Engineer: The target is a haloacid dehalogenase domain protein hydrolase from Thermomonospora.

Target sequence: MFGLFGTLVPSGSRERRDAVSHAMADALGVDRVLFAELFKNSFRERWRGALGSLEETIAALAVRVGGNPTEEAVRHAARRRLDFTRRQITPDPGLPALLDALRADGRRLGLISNCSAEIPALWDGNPLSRQITAPVFSCTVGCCKPDPQIHRLAAAALDTVPERCVFVADGAGGELPGAQAVGMQTIRVRADGVDHGVYGGMGNWEGTTVDTLYDLPAVLGGRNTGRTRR

Starting minibinder: NRRKRRIIRRLERLLREFFRIADEFGFDEDQFYALLDAYSDLVHNAERMSDEEFLRAADDLEARIRRAGEEARRSGGGPRRWRRRRY

Predicted starting complex, target first:
């Protein structure tokens, strides 16, 4: 099991997120400042899928800042968001080969992502979708990490139980303790410059840490866990 | 109605100014959504409202925005790192 942002791909910058929100506001004919702030602060609703599809979400948020956008304006803004998101989730070129190697060792690969509707909309076109065929997106299932339910759904999506899973993530938002609480083994990936959520008062998670995903074959091959599939 | 549109543009400018103040001094998320929703309601209901109803609601909203800005200045005043950072 992998997290997406901060694990398989970078989290991205505030500056780039603001720029895309301003471009969306321009397409919608609404105030840039009001829209960008609302988009940022609506993340809990978006992560739970409470606002629907990407276009339904954009339309609702535009209305909430006093707009009355046309369907064409909404589609234009959605295209801007999708173009940005597609680049944001483009993996390191070596990562598909790493995932193929893990599958060749007999592992099934899963994904758990706290995300909004643009991620499932783009997933089939992502290079990693060939290796990760049963992803779990918070906006699709209606719950988020570290809720025990999303971790159990992810194990079920791989036809297994949490106790047979290894969860690999950067630790943002208490996700490593959350996976541990349902019986998953955990490995932390040290993300460059993104350590805020791991230490944010969620207690003292202890476990294996790797500096890069490319260390996983050695760490997983060295474990005495009894997790061998037959 | 041209008068109502002029008042709506004024309220929009006041909200932008409040967001700038709140960015510097900090603010409450519930207050953010309450002011924004009141603004949006006024914009979308303007044609259905009588002029008296509209002017009363607009004056009330303006007073709320100005009070929120004054309260943010008096209560906040912290470093920029205390501004909102949630996504």
């Amino acid at each position: 099991m992998f997290g997406l942002f901060g694990t398989l791909v970078p989290s991205g910058s505030r500056e780039r997120r603001d720029a895309v929100s301003h471009a969306m506001a321009d397409a919608l004919g609404v105030d840039r400042v009001l829209f960008a702030e609302l988009f940022k602060n609506s993340f809990r609703e978006r992560w739970r899928g409470a606002l629907g599809s990407l276009e339904e979400t954009i339309a609702a948020l535009a209305v909430r800042v006093g707009g009355n956008p046309t369907e064409e304006a909404v589609r234009h803004a959605a295209r801007r968001r999708l173009d940005f998101t597609r680049r944001q989730i483009t993996p390191d070129p070596g990562l598909p080969a790493l995932l193929d190697a893990l599958r060749a060792d007999g592992r099934r690969l899963g994904l758990i992502s706290n995300c909004s509707a643009e991620i499932p909309a783009l997933w089939d076109g992502n290079p990693l979708s060939r290796q990760i065929t049963a992803p779990v997106f918070s906006c699709t299932v209606g719950c988020c990490k570290p809720d025990p339910q999303i971790h159990r759904l992810a194990a079920a999506a791989l036809d297994t139980v949490p106790e047979r899973c290894v969860f690999v993530a950067d630790g943002a938002g208490g996700e490593l303790p959350g996976a541990q609480a349902v019986g998953m083994q955990t490995i932390r990936v040290r993300a460059d410059g993104v350590d805020h959520g791991v230490y944010g008062g969620m207690g003292n998670w202890e476990g294996t840490t790797v500096d890069t995903l490319y260390d996983l074959p050695a760490v997983l091959g060295g474990r005495n866990t009894g997790r061998t599939r037959r | 109605n041209r008068r109502k549109r002029r008042i709506i543009r004024r309220l929009e400018r006041l909200l932008r100014e409040f967001f700038r103040i709140a960015d510097e001094f900090g603010f409450d998320e519930d207050q953010f959504y309450a002011l924004l929703d009141a603004y949006s309601d006024l914009v979308h209901n303007a044609e259905r409202m009588s002029d008296e109803e509209f002017l009363r609601a607009a004056d009330d909203l303006e007073a709320r925005i100005r009070r929120a800005g004054e309260e943010a200045r008096r209560s906040g005043g912290g470093p920029r790192r205390w501004r909102r950072r949630r996504y």

Analyst: Every structure and binding outcome here is computed, not measured.

Engineer: Does the mutant with leucine in place of the binder's Asp37 bind less well than the starting design?

Analyst: Yes, it is predicted to bind far less well. Asp37, on the second helix, forms a salt bridge with the target's Arg64. Leucine has no charge to offer that arginine, and the mutant finds no reliable pose. The start remains the working design.

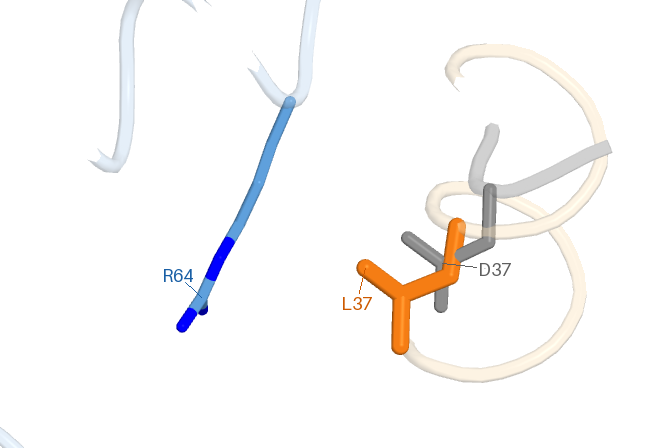
Leucine in place of Asp37 near the target's Arg64, with the old side chain gray, the new one orange and target residues blue. Only one of the repeated predictions is pictured each time, with dashes for its possible hydrogen bonds; the discussion ignores those that don't recur across predictions.

Engineer: What do aspartate in place of Glu29 and valine in place of Tyr39 do to the interaction?

Analyst: They loosen it greatly in the prediction, leaving the pose uncertain. On the second helix, Glu29 only grazes the target's Asn41 and Arg44, and Tyr39 its Leu34, Val65 and Gly66. Such light contacts hardly explain the loss, and neither replacement can be singled out.

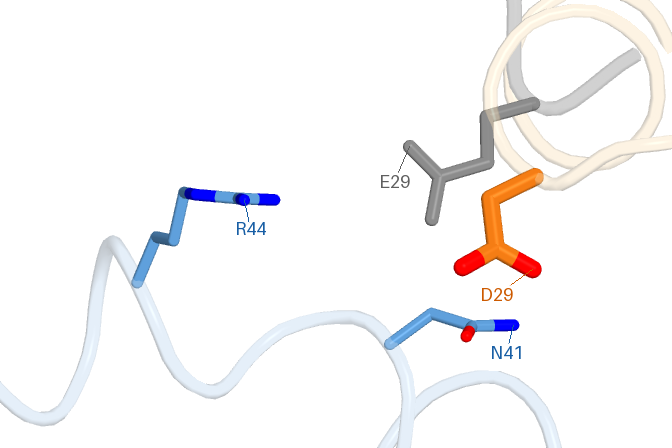
Aspartate in place of Glu29, laid onto the earlier pose near the target's Asn41 and Arg44.

Engineer: Give a verdict on glutamine in place of Glu12 with tyrosine in place of Phe18: tighter, looser or the same?

Analyst: Tighter, as modelled. On the first helix, Glu12 lies against the target's Asp31, negative beside negative. Glutamine keeps the contact without the repulsion, which plausibly helps. Position 18 has no lasting contact either way, though its share can't be separated. The binder's Tyr87 also gains contact with the target's Trp47. This becomes the working design.

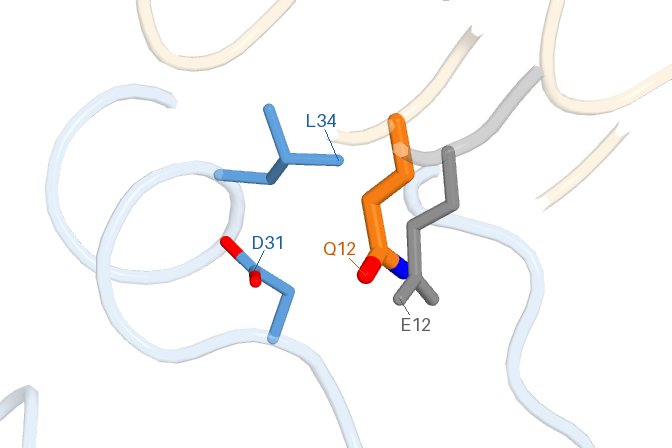
Glutamine in place of Glu12, with the target's Asp31 and Leu34.

Engineer: How does glutamine in place of His44 look for binding?

Analyst: Poor; predicted binding deteriorates sharply. His44, on the second helix, rests against the target's Val63 and Gly66 and hydrogen-bonds to its Gly67 backbone. Glutamine can hydrogen-bond too, yet no dependable pose emerges, so the flat, rigid ring may matter.

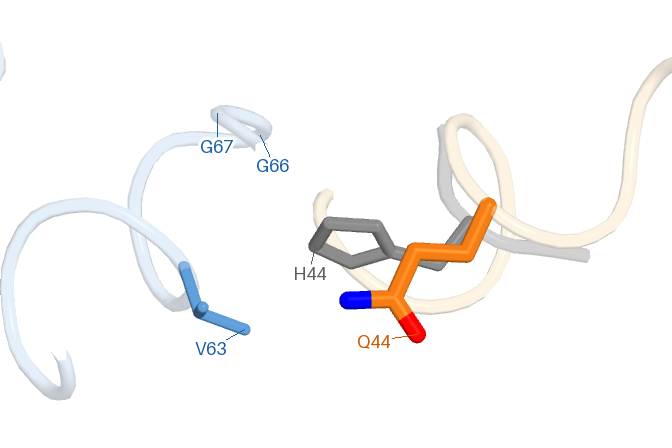
Glutamine in place of His44, with the target's Val63, Gly66 and Gly67.

Engineer: Does binding get worse or better with glutamate in place of Asp37?

Analyst: Most likely neither, by the prediction. The longer side chain loses the salt bridge to the target's Arg64, and the binder's Tyr33 loses contact with that arginine too. Since glutamate is tolerated and leucine is not, negative charge or polarity seems to matter more than the bridge itself. The working design keeps Asp37.

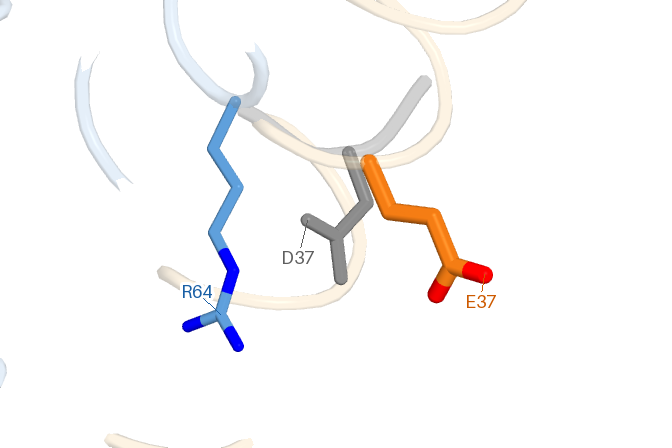
Glutamate in place of Asp37, with the target's Arg64.

Engineer: Describe the change in predicted affinity from tyrosine in place of Gln12 and isoleucine in place of Leu15.

Analyst: Predicted affinity falls steeply, and the pose becomes unreliable. These first-helix residues meet the target's Asp31 and Leu34, respectively. A bulky ring might crowd the aspartate, or isoleucine's branching might spoil the fit against the leucine, but the pair can't be untangled.

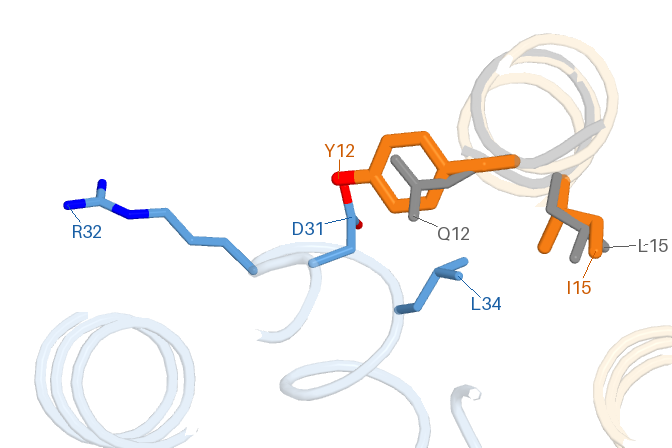
Tyrosine in place of Gln12 and isoleucine in place of Leu15, laid onto the earlier pose near the target's Asp31, Arg32 and Leu34.

Engineer: Does the mutant with tyrosine in place of Leu36 bind less well than the working design?

Analyst: Yes, much less well in the prediction. Leu36 makes hydrophobic contact from the second helix with the target's Leu38 and Val65. With tyrosine there is no trustworthy pose, suggesting that this spot has little room for a long ring with a polar tip.

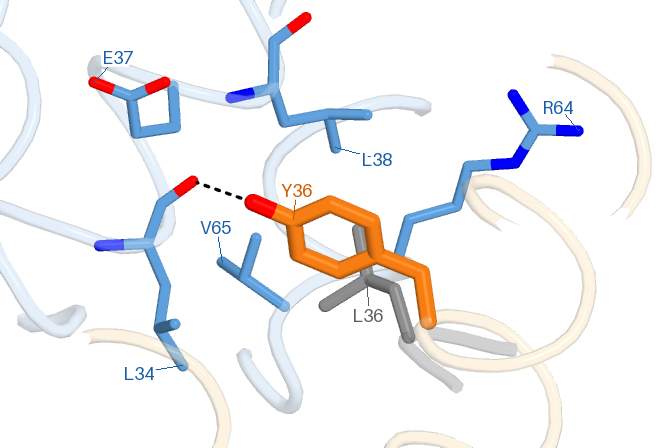
Tyrosine in place of Leu36, with target residues including Leu38 and Val65.

Engineer: What does tyrosine in place of Trp82 do to the interaction?

Analyst: Nothing notable; the modelled interaction holds. Trp82, in the binder's tail, merely brushes the target's Arg44, Val198 and Tyr199, and tyrosine makes no persistent contact. The tail rearranges: Arg85 meets the target's Lys40 and Phe43, and Arg86 makes a backbone hydrogen bond to the target's Trp47, which Tyr87 leaves. These trades may cancel out. Trp82 stays.

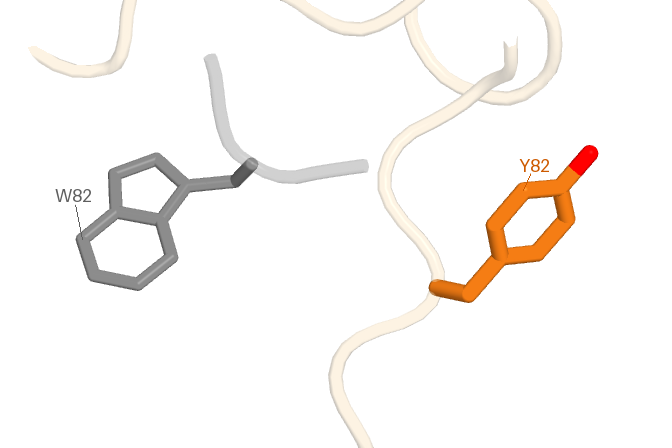
Tyrosine in place of Trp82, with the old binder laid onto the new pose and no target residue close enough to draw.

Engineer: What is the verdict on tryptophan in place of Tyr33?

Analyst: Far looser, as computed. Tyr33, on the second helix, lies against the target's Leu38 and Arg64 and hydrogen-bonds to the backbone of its Asn41 and Ser42. Tryptophan touches these residues but loses the hydrogen bonding. Tyrosine's hydroxyl apparently supplies something that extra aromatic surface cannot.

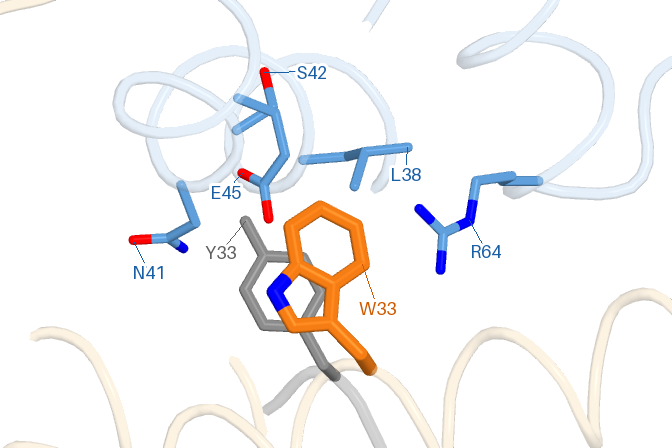
Tryptophan in place of Tyr33, with the target's Leu38, Asn41, Ser42, Glu45 and Arg64.

Engineer: How does tyrosine in place of Ser40 look?

Analyst: Very poor, with predicted binding much weaker and no settled pose. Ser40, on the second helix, hydrogen-bonds to the backbone of the target's Val63 and sits against its Arg64. So close an approach probably needs a small side chain, and tyrosine holds its hydroxyl much farther out.

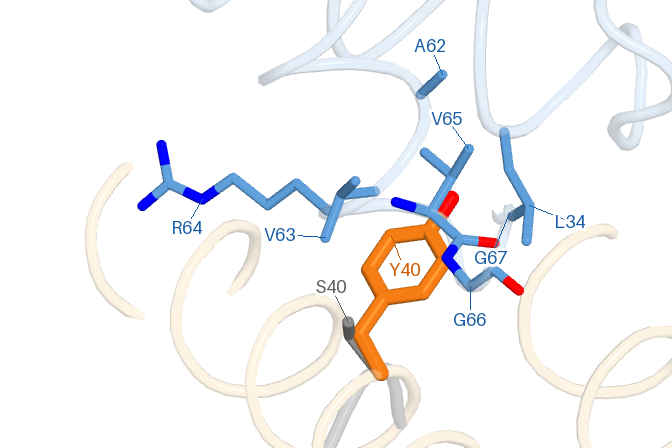
Tyrosine in place of Ser40, laid onto the earlier pose near target residues including Val63 and Arg64.

Engineer: Is binding worse or better with tyrosine in place of Phe32 and serine in place of Asp37?

Analyst: Much worse, the prediction says, and the pose is uncertain. Phe32, on the second helix, contacts the target's Glu37, Leu38 and Asn41, where an added hydroxyl may not fit. Serine removes the binder's negative charge beside the target's Arg64, as leucine does. Either could be responsible.

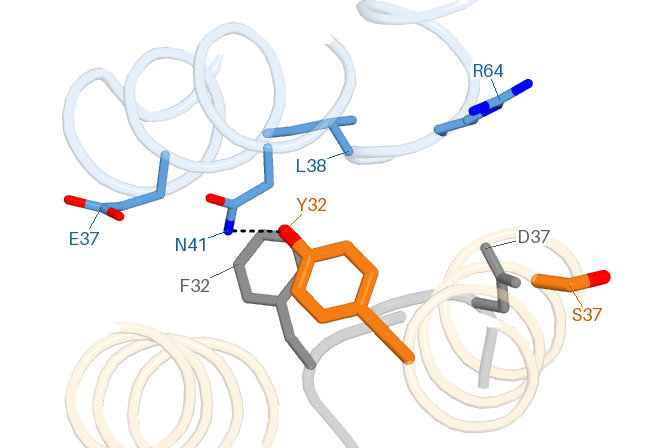
Tyrosine in place of Phe32 and serine in place of Asp37, with the target's Glu37, Leu38, Asn41 and Arg64.

Engineer: How does predicted affinity change with leucine in place of Asp23 and asparagine in place of Ser40?

Analyst: Predicted affinity drops a long way. Asp23, on the first helix, forms salt bridges with the target's Arg14 and Lys40, despite the like charge of its Glu37 nearby. The mutant docks elsewhere, with Leu23 against the target's Arg152 and Leu153, and Asn40 skimming its Pro120 and Thr140. Losing those bridges, Ser40's hydrogen bond or both may release the original pose.

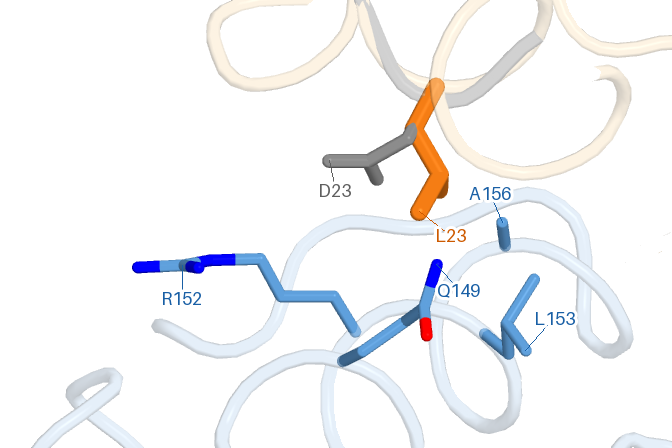
Leucine in place of Asp23 near target residues including Arg152 and Leu153, with the old binder laid onto the new pose.

Engineer: Does the mutant with glutamine in place of Tyr33 and aspartate in place of Leu36 bind less well?

Analyst: Yes, far less well by the prediction, with no convincing pose. Both original residues cover the target's Leu38. Glutamine lacks tyrosine's ring and reach, while aspartate brings charge to a hydrophobic patch. Both are plausible causes, and this mutant doesn't separate them.

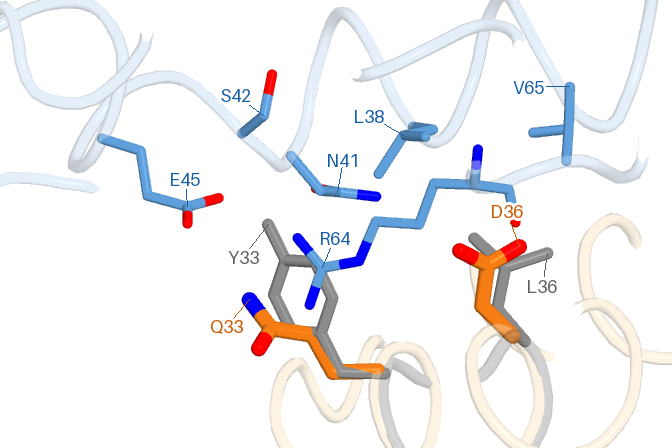
Glutamine in place of Tyr33 and aspartate in place of Leu36, laid onto the earlier pose near target residues including Leu38 and Val65.

Engineer: What do tyrosine in place of Leu15 and threonine in place of Val43 do to the interaction?

Analyst: They loosen the modelled interaction severely, and no clear pose remains. Leu15 meets the target's Leu34, and Val43, on the second helix, meets its Gly66. Each replacement adds a hydroxyl to a nonpolar side-chain position, and tyrosine adds bulk, so either might disturb the fit.

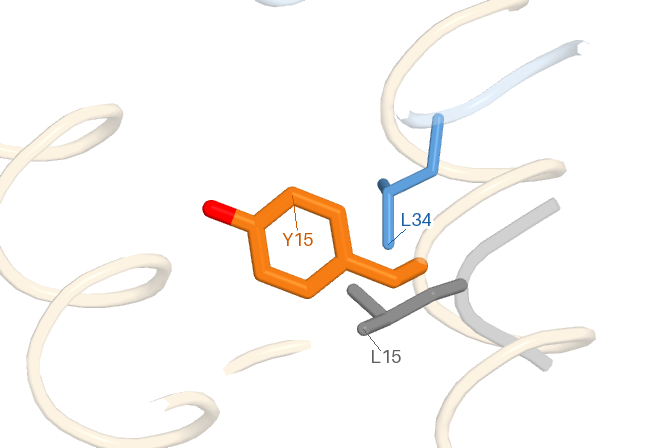
Tyrosine in place of Leu15, with the target's Leu34.

Engineer: Tighter, looser or the same with methionine in place of Phe32?

Analyst: Much tighter, as predicted. Methionine keeps contact with the target's Leu38 and Asn41 but leaves its Glu37. The binder's Glu29 now rests against the target's Arg44, and Tyr33 trades its hydrogen bond to the target's Asn41 backbone for one to Glu45. A slimmer, flexible side chain may let the helix seat better. This is the new working design.

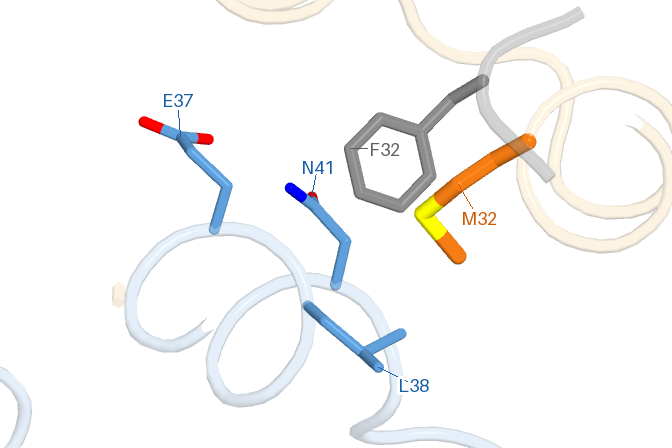
Methionine in place of Phe32, with the target's Glu37, Leu38 and Asn41.

Engineer: How does tryptophan in place of Tyr87 look for binding?

Analyst: Unremarkable, with predicted binding about unchanged. At the tip of the tail, Tyr87 now only brushes the target's Arg17 and Lys40. The pose shifts, but the larger ring finds no lasting partner, so little seems lost or gained. The working design keeps tyrosine.

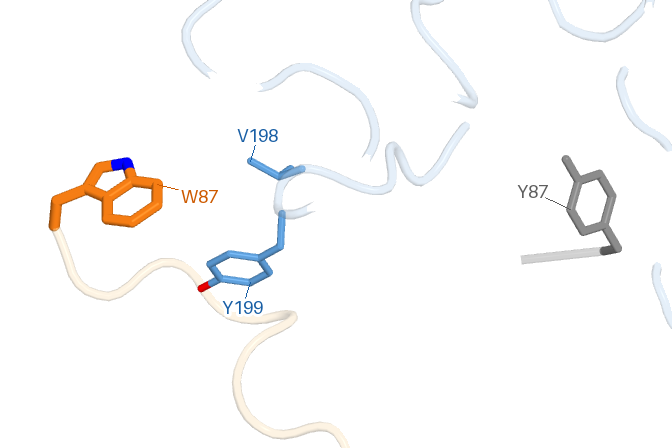
Tryptophan in place of Tyr87 near the target's Val198 and Tyr199, with the old binder laid onto the new pose.

Engineer: Is binding worse or better with leucine in place of Phe27 together with tryptophan in place of Tyr87?

Analyst: Better, according to the prediction. In the loop between the helices, Leu27 touches the target's Asn41 just as phenylalanine does. The pose shifts, and Trp87 now lies against the target's Phe5 and Arg17, with a backbone hydrogen bond to its Arg46. Since tryptophan alone gives no gain, leucine may permit a pose that accommodates the tail, though its effect alone is unknown. Both are kept.

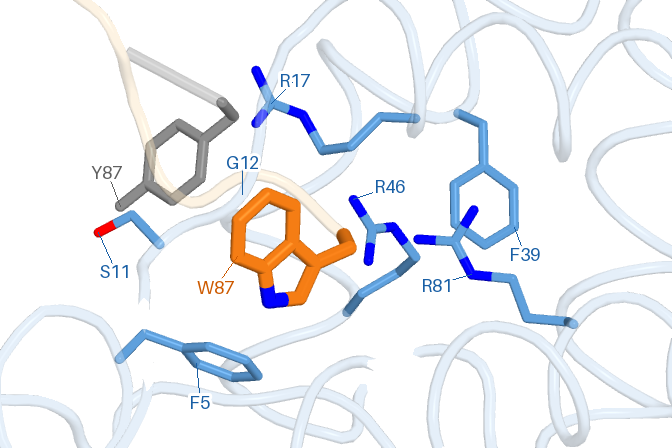
Tryptophan in place of Tyr87 near target residues including Phe5, Arg17 and Arg46, with the old binder laid onto the new pose.

Engineer: Which design is best overall?

Analyst: That last one, carrying Gln12, Tyr18, Leu27, Met32 and Trp87. It is predicted to bind far better than the start, with a confidently modelled interface.

Final sequence: NRRKRRIIRRLQRLLREYFRIADEFGLDEDQMYALLDAYSDLVHNAERMSDEEFLRAADDLEARIRRAGEEARRSGGGPRRWRRRRW

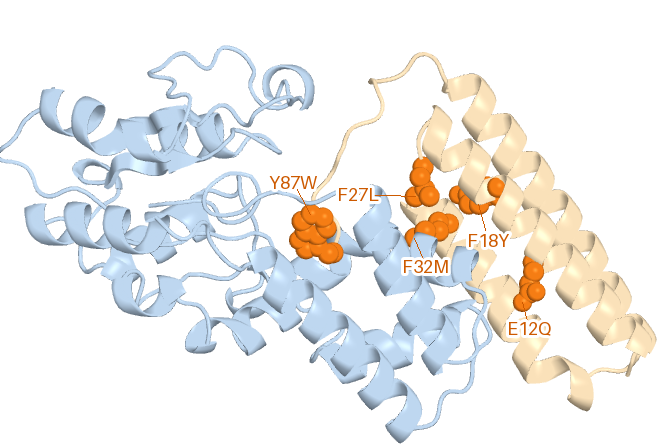
The whole final complex, with the target pale blue, the binder pale orange and side chains that differ from the start as orange spheres.

Engineer: What does this target want from a binder?

Analyst: The predictions favor a closely fitted second helix. Binder positions 32 and 36 suit methionine and leucine against the target's Leu38. Position 33 suits tyrosine, hydrogen-bonding to the target's Glu45, and position 37 an acidic residue near its Arg64. Small Ser40 and the His44 ring supply hydrogen bonds to the target's backbone at Val63 and Gly67.

Around that core, with less direct evidence, the binder's Leu15 and Phe19 cover the target's Leu34, while Arg16, Asp23 and Glu29 pair with its Asp31, Lys40 and Arg44, respectively. Neutral glutamine appears preferable to glutamate at binder position 12. The tail's contacts vary with the pose, and tryptophan at 87 helps only in the mutant that also has Leu27.

Above all, the predictions favor avoiding larger aromatic side chains at binder positions 33, 36 and 40, the loss of negative charge at 37, and glutamine at 44.